# Nanobody mutants against toluene 4-monooxygenase protein C

The nanobody covered an acidic surface of bacterial toluene 4-monooxygenase protein C. A loop bearing glutamate and tryptophan led into a strand with accessible backbone groups, and beside these lay a short helical turn with another glutamate.

Target sequence: MHEVTMNFQKVSTLDELWEGDMAEVEVDGHVIVLVRPEGGAPRAFQGICPHQDIPLAEGKFDGRVLMCRAHQWTFDANTGKGINPGGCRLAEYAVKVDGDDILIAVEGVEPLFANC

Starting nanobody (VHH): EVQLVESGGGVVQPGGSLRLSCAASGFTFRNRRMEWVRQAPGKGPEWVSSIGSFAGTTLYADSVKGRFTISRDNSKNTLYLQMNSLRPEDTALYYCARGRNGFDGPGDYLFRYSSQGTLVTVSS

Here is the predicted structure of the unmutated complex.
């Protein structure tokens, strides 16, 4: 068992990432969709749709639901779980908010593909 | 503070060309999908085109495909729209916006990305 050191890196701020908004960030080779759900704290998920090689940040986000632009797969941004189709999920990265700064750590997380 | 400033609009004859620019500041431009939205007189906002952040994927409304080209320069925090073969129907106030497509209508664009826009008038 390896000890995992969490290296939090600043990727955005609360001033620039508004509620209901999303951005695409890259941390140590990981493509990440960073979202700010309505009424919620920022969350970070794998940036590539588990179905195909499609960036989720190119899809739609209404403040609760992420939709991939290609085949309209949907995910609950508060949990990372698939809505349609059900049974799939997005890998989630650790997020820390320090003052206005949004930081992400990628250690120990790998994107999920073909998982539904 | 997030700011988007459009320029490059003007009056042009049908078949003409214009290049719009959008200067962005106050946010990490390269992390954001960027979009052009237009609003014709008396109509609601209409999505025109988008360009992805890292992958750079470009998408176009059917009404502008083959005539308009979206591009970006991340080193200058600037978004562009090259508009060729302009038609009277392209007459509108053009806005750039940070990409956030809700499932509902065009009101989401205008409230989240308020700016003055740049006016394009295509008339003979």
């Amino acid at each position: 068992m390896h000890e995992v050191t969490m290296n939090f890196q600043k990727v955005s701020t609360l001033d620039e990432l508004w509620e209901g908004d999303m951005a695409e960030v890259e941390v140590d080779g990981h493509v990440i969709v960073l979202v700010r759900p309505e009424g919620g704290a920022p969350r970070a998920f794998q940036g590539i749709c588990p179905h195909q090689d499609i960036p989720l940040a190119e899809g739609k986000f209404d403040g609760r639901v992420l939709m991939c632009r290609a085949h309209q797969w949907t995910f609950d941004a508060n949990t990372g779980k698939g809505i349609n189709p059900g049974g799939c999920r997005l890998a989630e990265y650790a997020v820390k908010v320090d003052g206005d700064d949004i930081l992400i750590a990628v250690e120990g997380v790998e994107p999920l593909f073909a998982n539904c | 503070e997030v700011q988007l400033v459009e320029s490059g609009g003007g009056v042009v004859q049908p078949g003409g060309s214009l290049r719009l620019s959008c200067a962005a500041s106050g946010f990490t431009f390269r992390n954001r999908r960027m979009e052009w939205v237009r609003q014709a007189p008396g109509k609601g906002p209409e999505w025109v085109s988008s360009i992805g952040s890292f992958a750079g994927t470009t998408l176009y409304a059917d009404s502008v495909k083959g005539r308009f080209t979206i591009s970006r320069d991340n080193s200058k925090n600037t978004l562009y729209l090259q508009m060729n073969s302009l038609r009277p129907e392209d007459t509108a106030l053009y806005y750039c916006a940070r990409g956030r497509n809700g499932f509902d209508g065009p009101g989401d664009y205008l409230f989240r990305y308020s700016s003055q826009g740049t006016l394009v008038t295509v008339s003979s």

All structures and outcomes were computed rather than measured, with each change in binding reflecting how a structure prediction model rated the interface. Residues are numbered sequentially along each chain, not by an antibody scheme.

At the start, binder R32 and R98 formed salt bridges with target D21, while binder F27 and T28 met target E16. Binder N31, S53 and F54 gathered around target E24, and binder R33 and T57 engaged target E58.

## 1. A55L and N101R

The first mutant combined A55L with N101R and ranked worse than the start. Binder A55 had only grazed target P55 and E58, whereas leucine packed against P55. Binder N101 had made a backbone-to-backbone hydrogen bond with target F61; arginine paired with target D62 instead and formed a salt bridge with target E38. Binder F54 also traded target V25 for V31, so the new contacts may have come at the expense of the original fit.

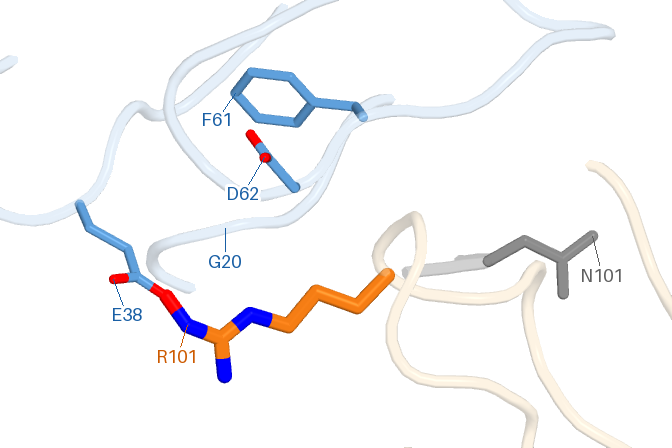
N101R near target G20, E38, F61 and D62, with the old binder laid onto the new pose, the old side chain gray, the new one orange and target residues blue. Throughout, dashed lines are the polar contacts of just the one model drawn; the description keeps to bonds found in a majority of the models.

## 2. S53N and L59P

With S53N and L59P, computed binding fell sharply. Binder S53 had hydrogen-bonded to target E24, while binder L59 had no consistent partner. The mutant could not be placed reliably. Asparagine may have fitted poorly beside E24, or proline may have distorted the nanobody's backbone.

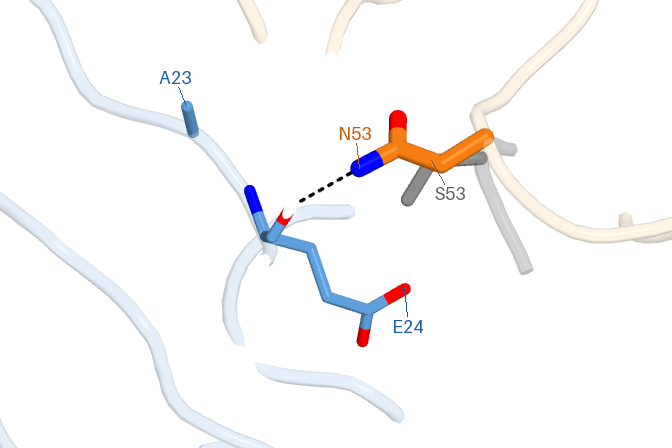
S53N beside target A23 and E24.

## 3. N101R

N101R alone ranked far worse than the start. No dependable pose remained to show what became of the backbone bond to target F61. The contacts did not explain why the penalty had been milder alongside A55L.

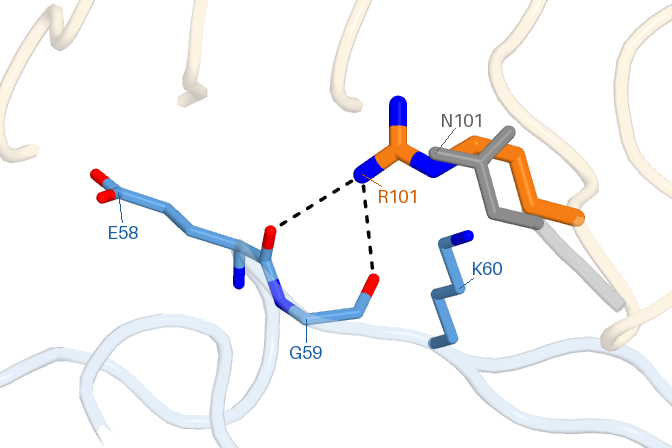
N101R with target E58, G59 and K60.

## 4. A55L

A55L alone lowered predicted affinity. Alanine had sat at the edge of target P55 and E58, and with leucine the binding arrangement became uncertain. A branched hydrophobic side chain may have been awkward to accommodate there.

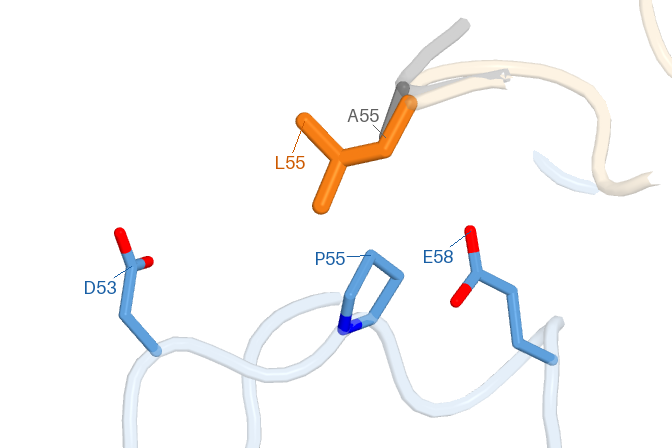
A55L near target D53, P55 and E58.

## 5. R112G

R112G was predicted to impair binding severely. Binder R112 had only brushed target W18 and D21, yet the glycine mutant had no convincing pose. Such light contacts hardly accounted for the loss, though glycine's flexibility may have loosened the nanobody's long binding loop.

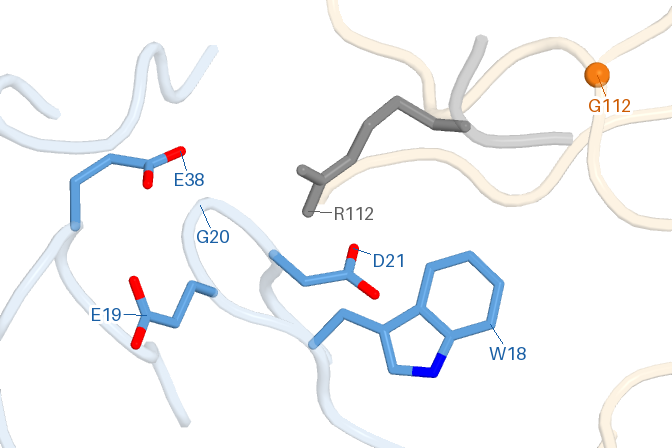
R112G laid onto the earlier pose, with target W18, E19, G20, D21 and E38.

## 6. A55E and R112K

Pairing A55E with R112K improved the modelled interface, and this mutant became the running best. Binder E55 had no steady partner where alanine had grazed the target, and binder K112 kept a light touch on target W18. Elsewhere, the backbone of binder T57 gained a hydrogen bond to target E58, while binder F54 lost its backbone bond to target E24 and its packing against E26. This mixed exchange did not clearly explain the gain or assign it to either mutation.

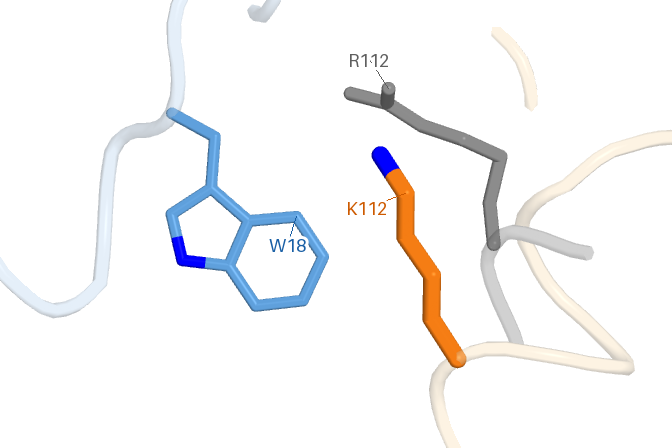
R112K beside target W18, with the old binder laid onto the new pose.

## 7. R32M

R32M sent computed binding far below that of the running best. Binder R32 had hydrogen-bonded to the backbone of target E16 and M22, formed a salt bridge with D21 and rested against A23. Methionine's side chain could supply none of those polar interactions, a likely reason that the mutant found no reliable placement.

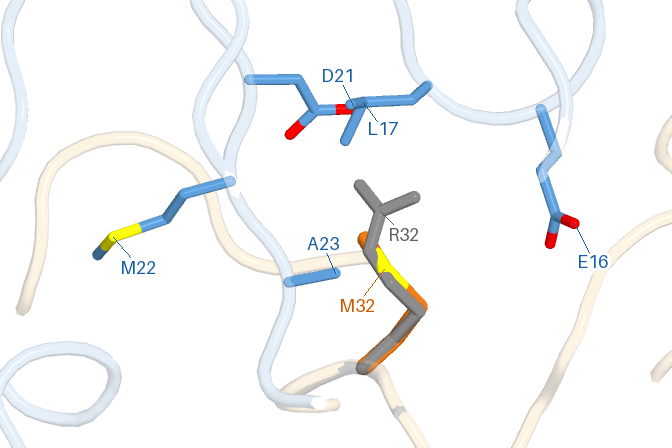
R32M laid onto the earlier pose, among target E16, L17, D21, M22 and A23.

## 8. N31Y and N101E

The mutant carrying N31Y and N101E ranked far worse, and its pose was uncertain. Binder N31 had paired backbone to backbone with target E24. In the running best, binder N101 had bonded to the backbone of target G20 and F61 and packed against M22 and F61. Tyrosine may have crowded the target strand, or glutamate may have been repelled by the acidic surface.

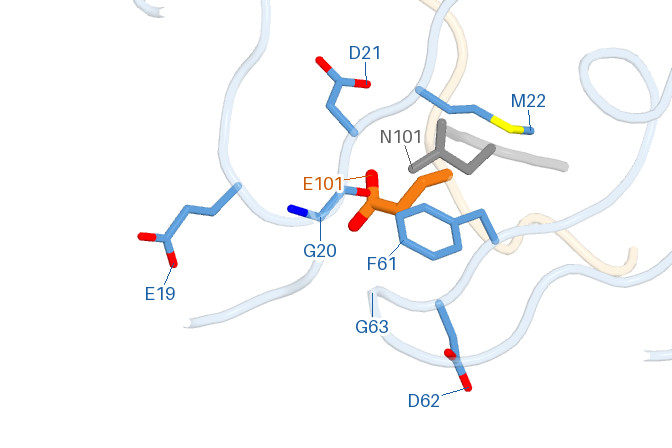
N101E laid onto the earlier pose, near target G20, D21, M22, F61 and D62.

## 9. G26I and S53P

Under G26I and S53P, the modelled interface deteriorated greatly. Binder position 26 lost its faint contact with target E16, and proline gave up serine's hydrogen bond to target E24, merely skimming target A57. The pose shifted, separating binder V2 from target W18 and breaking the backbone pairing of binder N31 with target E24. New contacts, including a hydrogen bond from binder R100 to the backbone of target G20, apparently did not compensate.

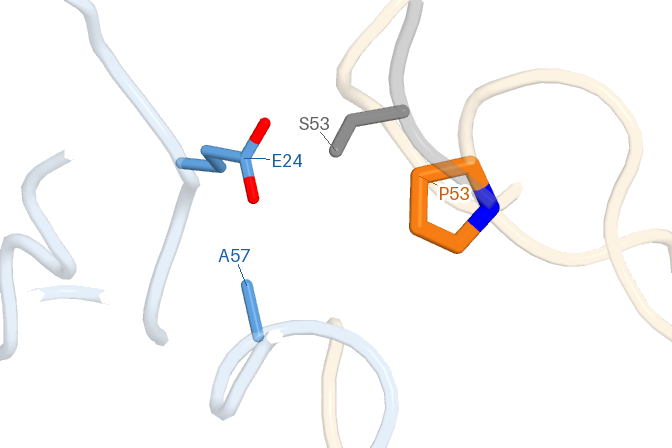
S53P with target E24 and A57.

## 10. R32Y

R32Y raised predicted affinity and was carried into the running best. Tyrosine gave up the salt bridge with target D21, but hydrogen-bonded to target E16 and packed against E16, L17, M22 and A23. Binder F54 regained its bond to target E24 and its contact with E26, and binder E55 settled against target P55, although binder N101 left target M22. Taken with R32M, this suggested that the site rewarded packing combined with hydrogen bonding and did not require a positive charge.

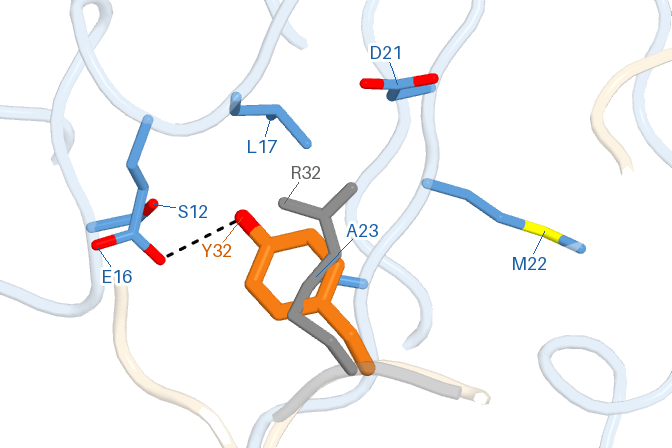
R32Y among target S12, E16, L17, D21, M22 and A23.

## 11. N101R

On the new running best, N101R drove computed binding steeply down. Binder N101 had by now only light contact with target K60 and F61, and arginine just reached target D15. Binder K112 lost its packing against target W18 and its salt bridge with D21, hinting that the disturbance spread along the loop.

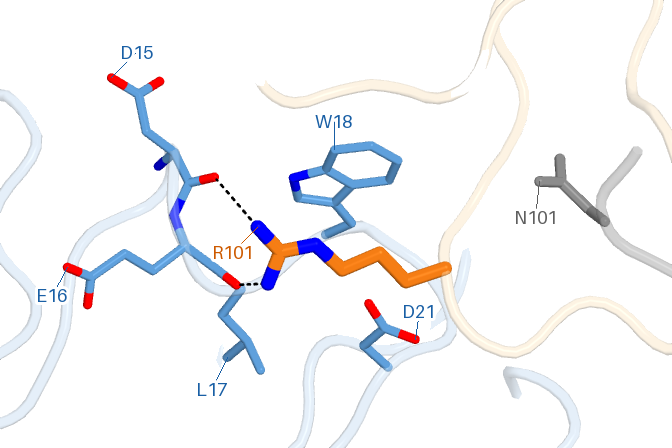
N101R with target D15, E16, L17, W18 and D21, the old binder laid onto the new pose.

## 12. E55A

The reversion E55A left predicted affinity about the same, so the running best kept E55. This glutamate had packed against target P55 but lay near the like charges of target D53 and E58, whereas alanine only grazed P55 and E58. Relief from repulsion may have offset the reduced packing and the loss of the salt bridge between binder K112 and target D21. The result hinted that R112K had mattered more in mutant 6, although the background had since changed.

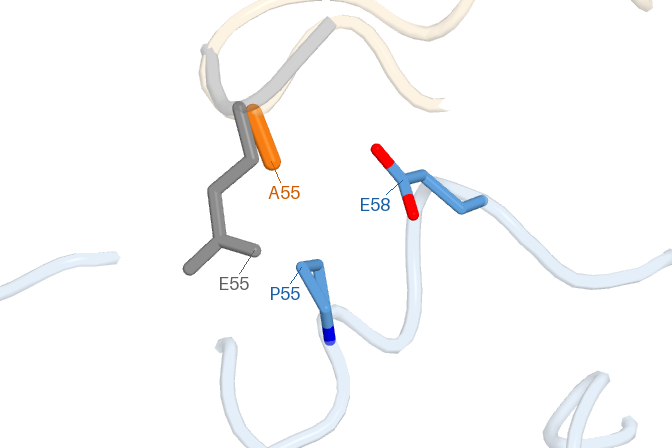
E55A beside target P55 and E58.

## 13. R33L and N101R

Together, R33L and N101R ranked better, and both entered the running best. Binder R33 had hydrogen-bonded to the backbone of target E58 and G59 and packed against E58; leucine retained only the packing. Binder R101 lightly touched target K60, much as asparagine had. Because N101R alone had ranked far worse on the same background, the difference pointed to R33L, at least in this pairing. Leucine may have suited the aliphatic part of target E58, but the contacts left the reversal unexplained.

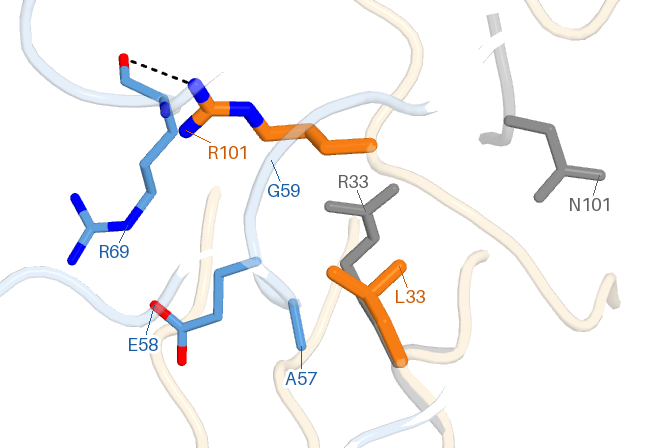
R33L and N101R with target A57, E58, G59 and R69, the old binder laid onto the new pose.

## 14. N31R and T57I

Predicted affinity was much lower with N31R and T57I. Binder R31 kept the backbone pairing with target E24, adding a hydrogen bond to the backbone of target V11 and packing against V25. Binder I57 lay against target E58 and R69 but lacked threonine's hydrogen bonds to E58. Binder F54 also lost its bond to target E24 and its contact with E26, and binder E55 left target P55. These losses plausibly outweighed the gains, though neither mutation was tested alone.

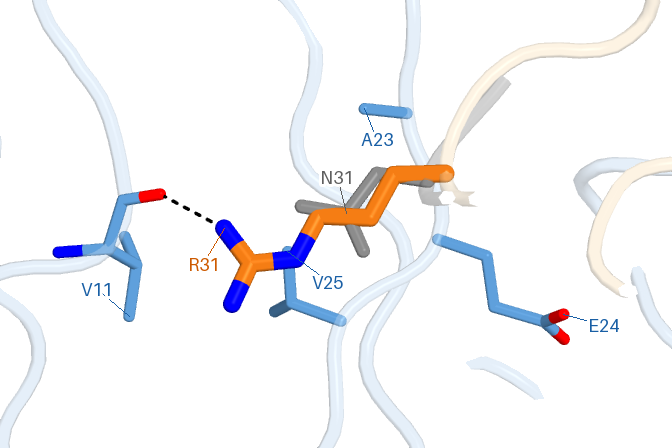
N31R near target V11, A23, E24 and V25.

## 15. R98F and R101Y

R98F with R101Y was predicted to impair binding greatly, and no trustworthy pose emerged. Binder R98 had formed a salt bridge with target D21 and a hydrogen bond to the backbone of target E16, neither of which a phenyl ring could replace. That seemed the likelier cause, since binder R101 had scarcely reached target K60, but position 101 had also proved sensitive.

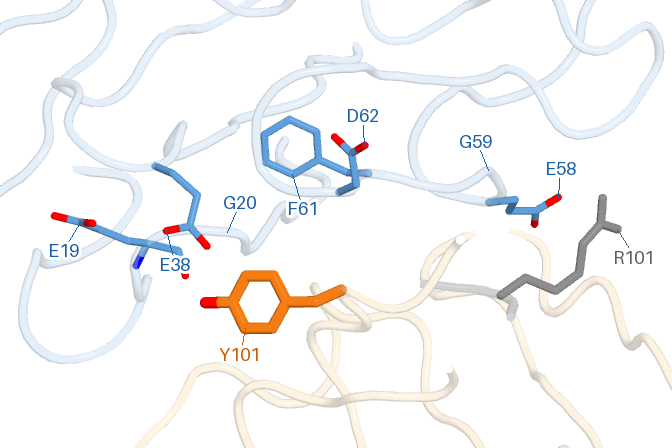
R101Y laid onto the earlier pose, near target E19, G20, E38, F61 and D62.

## 16. S53E and D104S

Introducing S53E and D104S made the modelled interface deteriorate badly, leaving the pose unresolved. Binder D104 had no persistent contact, whereas binder S53 had hydrogen-bonded to target E24. Glutamate at 53 would have put like charges together, a plausible cause that this double mutant could not isolate.

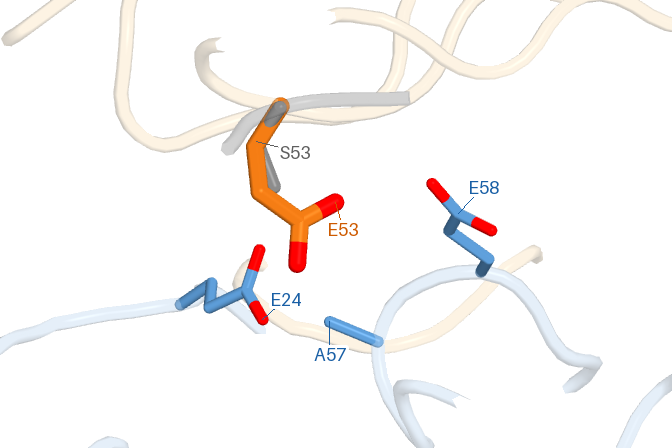
S53E laid onto the earlier pose, with target E24, A57 and E58.

## 17. F103L and Y109L

Computed binding was essentially unchanged by F103L and Y109L, and neither was kept. Binder F103 had packed against target M67, while leucine leaned on target K60 instead, perhaps an even trade. Binder position 109 made no lasting contact with either side chain.

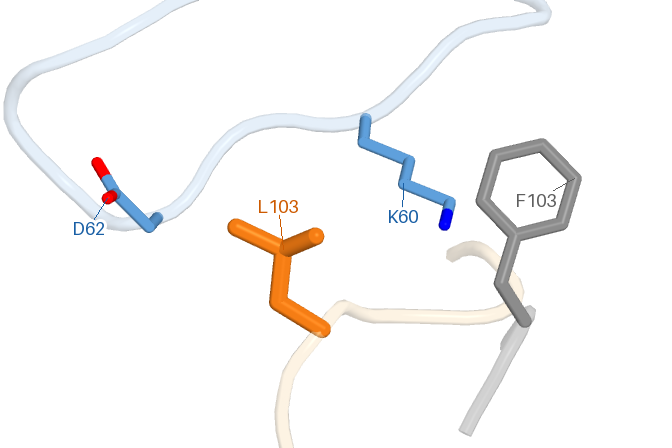
F103L with target K60 and D62, the old binder laid onto the new pose.

## The final design

Mutant 13 was the overall best, carrying R32Y, R33L, A55E, N101R and R112K. It ranked far better than the start, and its interface was predicted with confidence.

Final sequence: EVQLVESGGGVVQPGGSLRLSCAASGFTFRNYLMEWVRQAPGKGPEWVSSIGSFEGTTLYADSVKGRFTISRDNSKNTLYLQMNSLRPEDTALYYCARGRRGFDGPGDYLFKYSSQGTLVTVSS

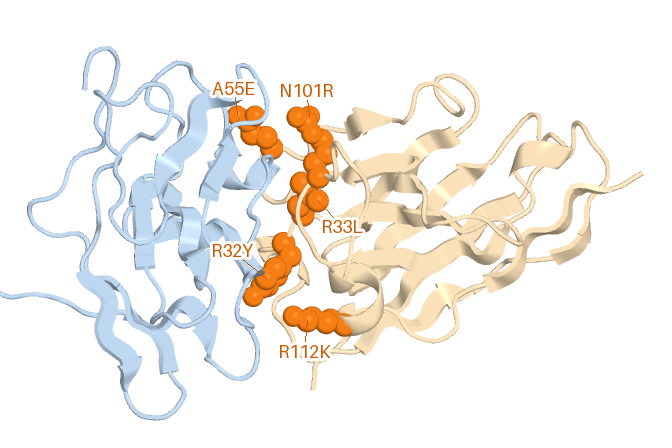
The whole final complex, with the target pale blue, the binder pale orange and side chains that differ from the start as orange spheres.

## What this target wants from a binder

The predictions favored well-placed hydrogen bonds to the target's acidic residues and backbone, supported by close packing. At binder position 32 they preferred tyrosine, which both bonded to target E16 and covered L17, M22 and A23. The best design also kept small hydroxyl side chains at binder S53 and T57 for target E24 and E58, binder N31 for backbone pairing, and binder R98 for target D21. Every mutant that altered these ranked far worse, although each carried a second mutation.

Binder F27, T28 and F54 contributed further contacts but were never varied, and binder V2, K112 and Y113 packed around target W18. Leucine was favored at binder position 33 alongside R101. Position 55 accepted alanine or glutamate, and positions 103 and 109 together tolerated leucine.

The predictions argued against binder methionine at 32, leucine at 55, glycine at 112 and arginine at 101 without L33. Despite the acidic surface, they did not favor positive charge for its own sake: well-fitted neutral side chains at 32 and 33 replaced arginines in the highest-ranked design.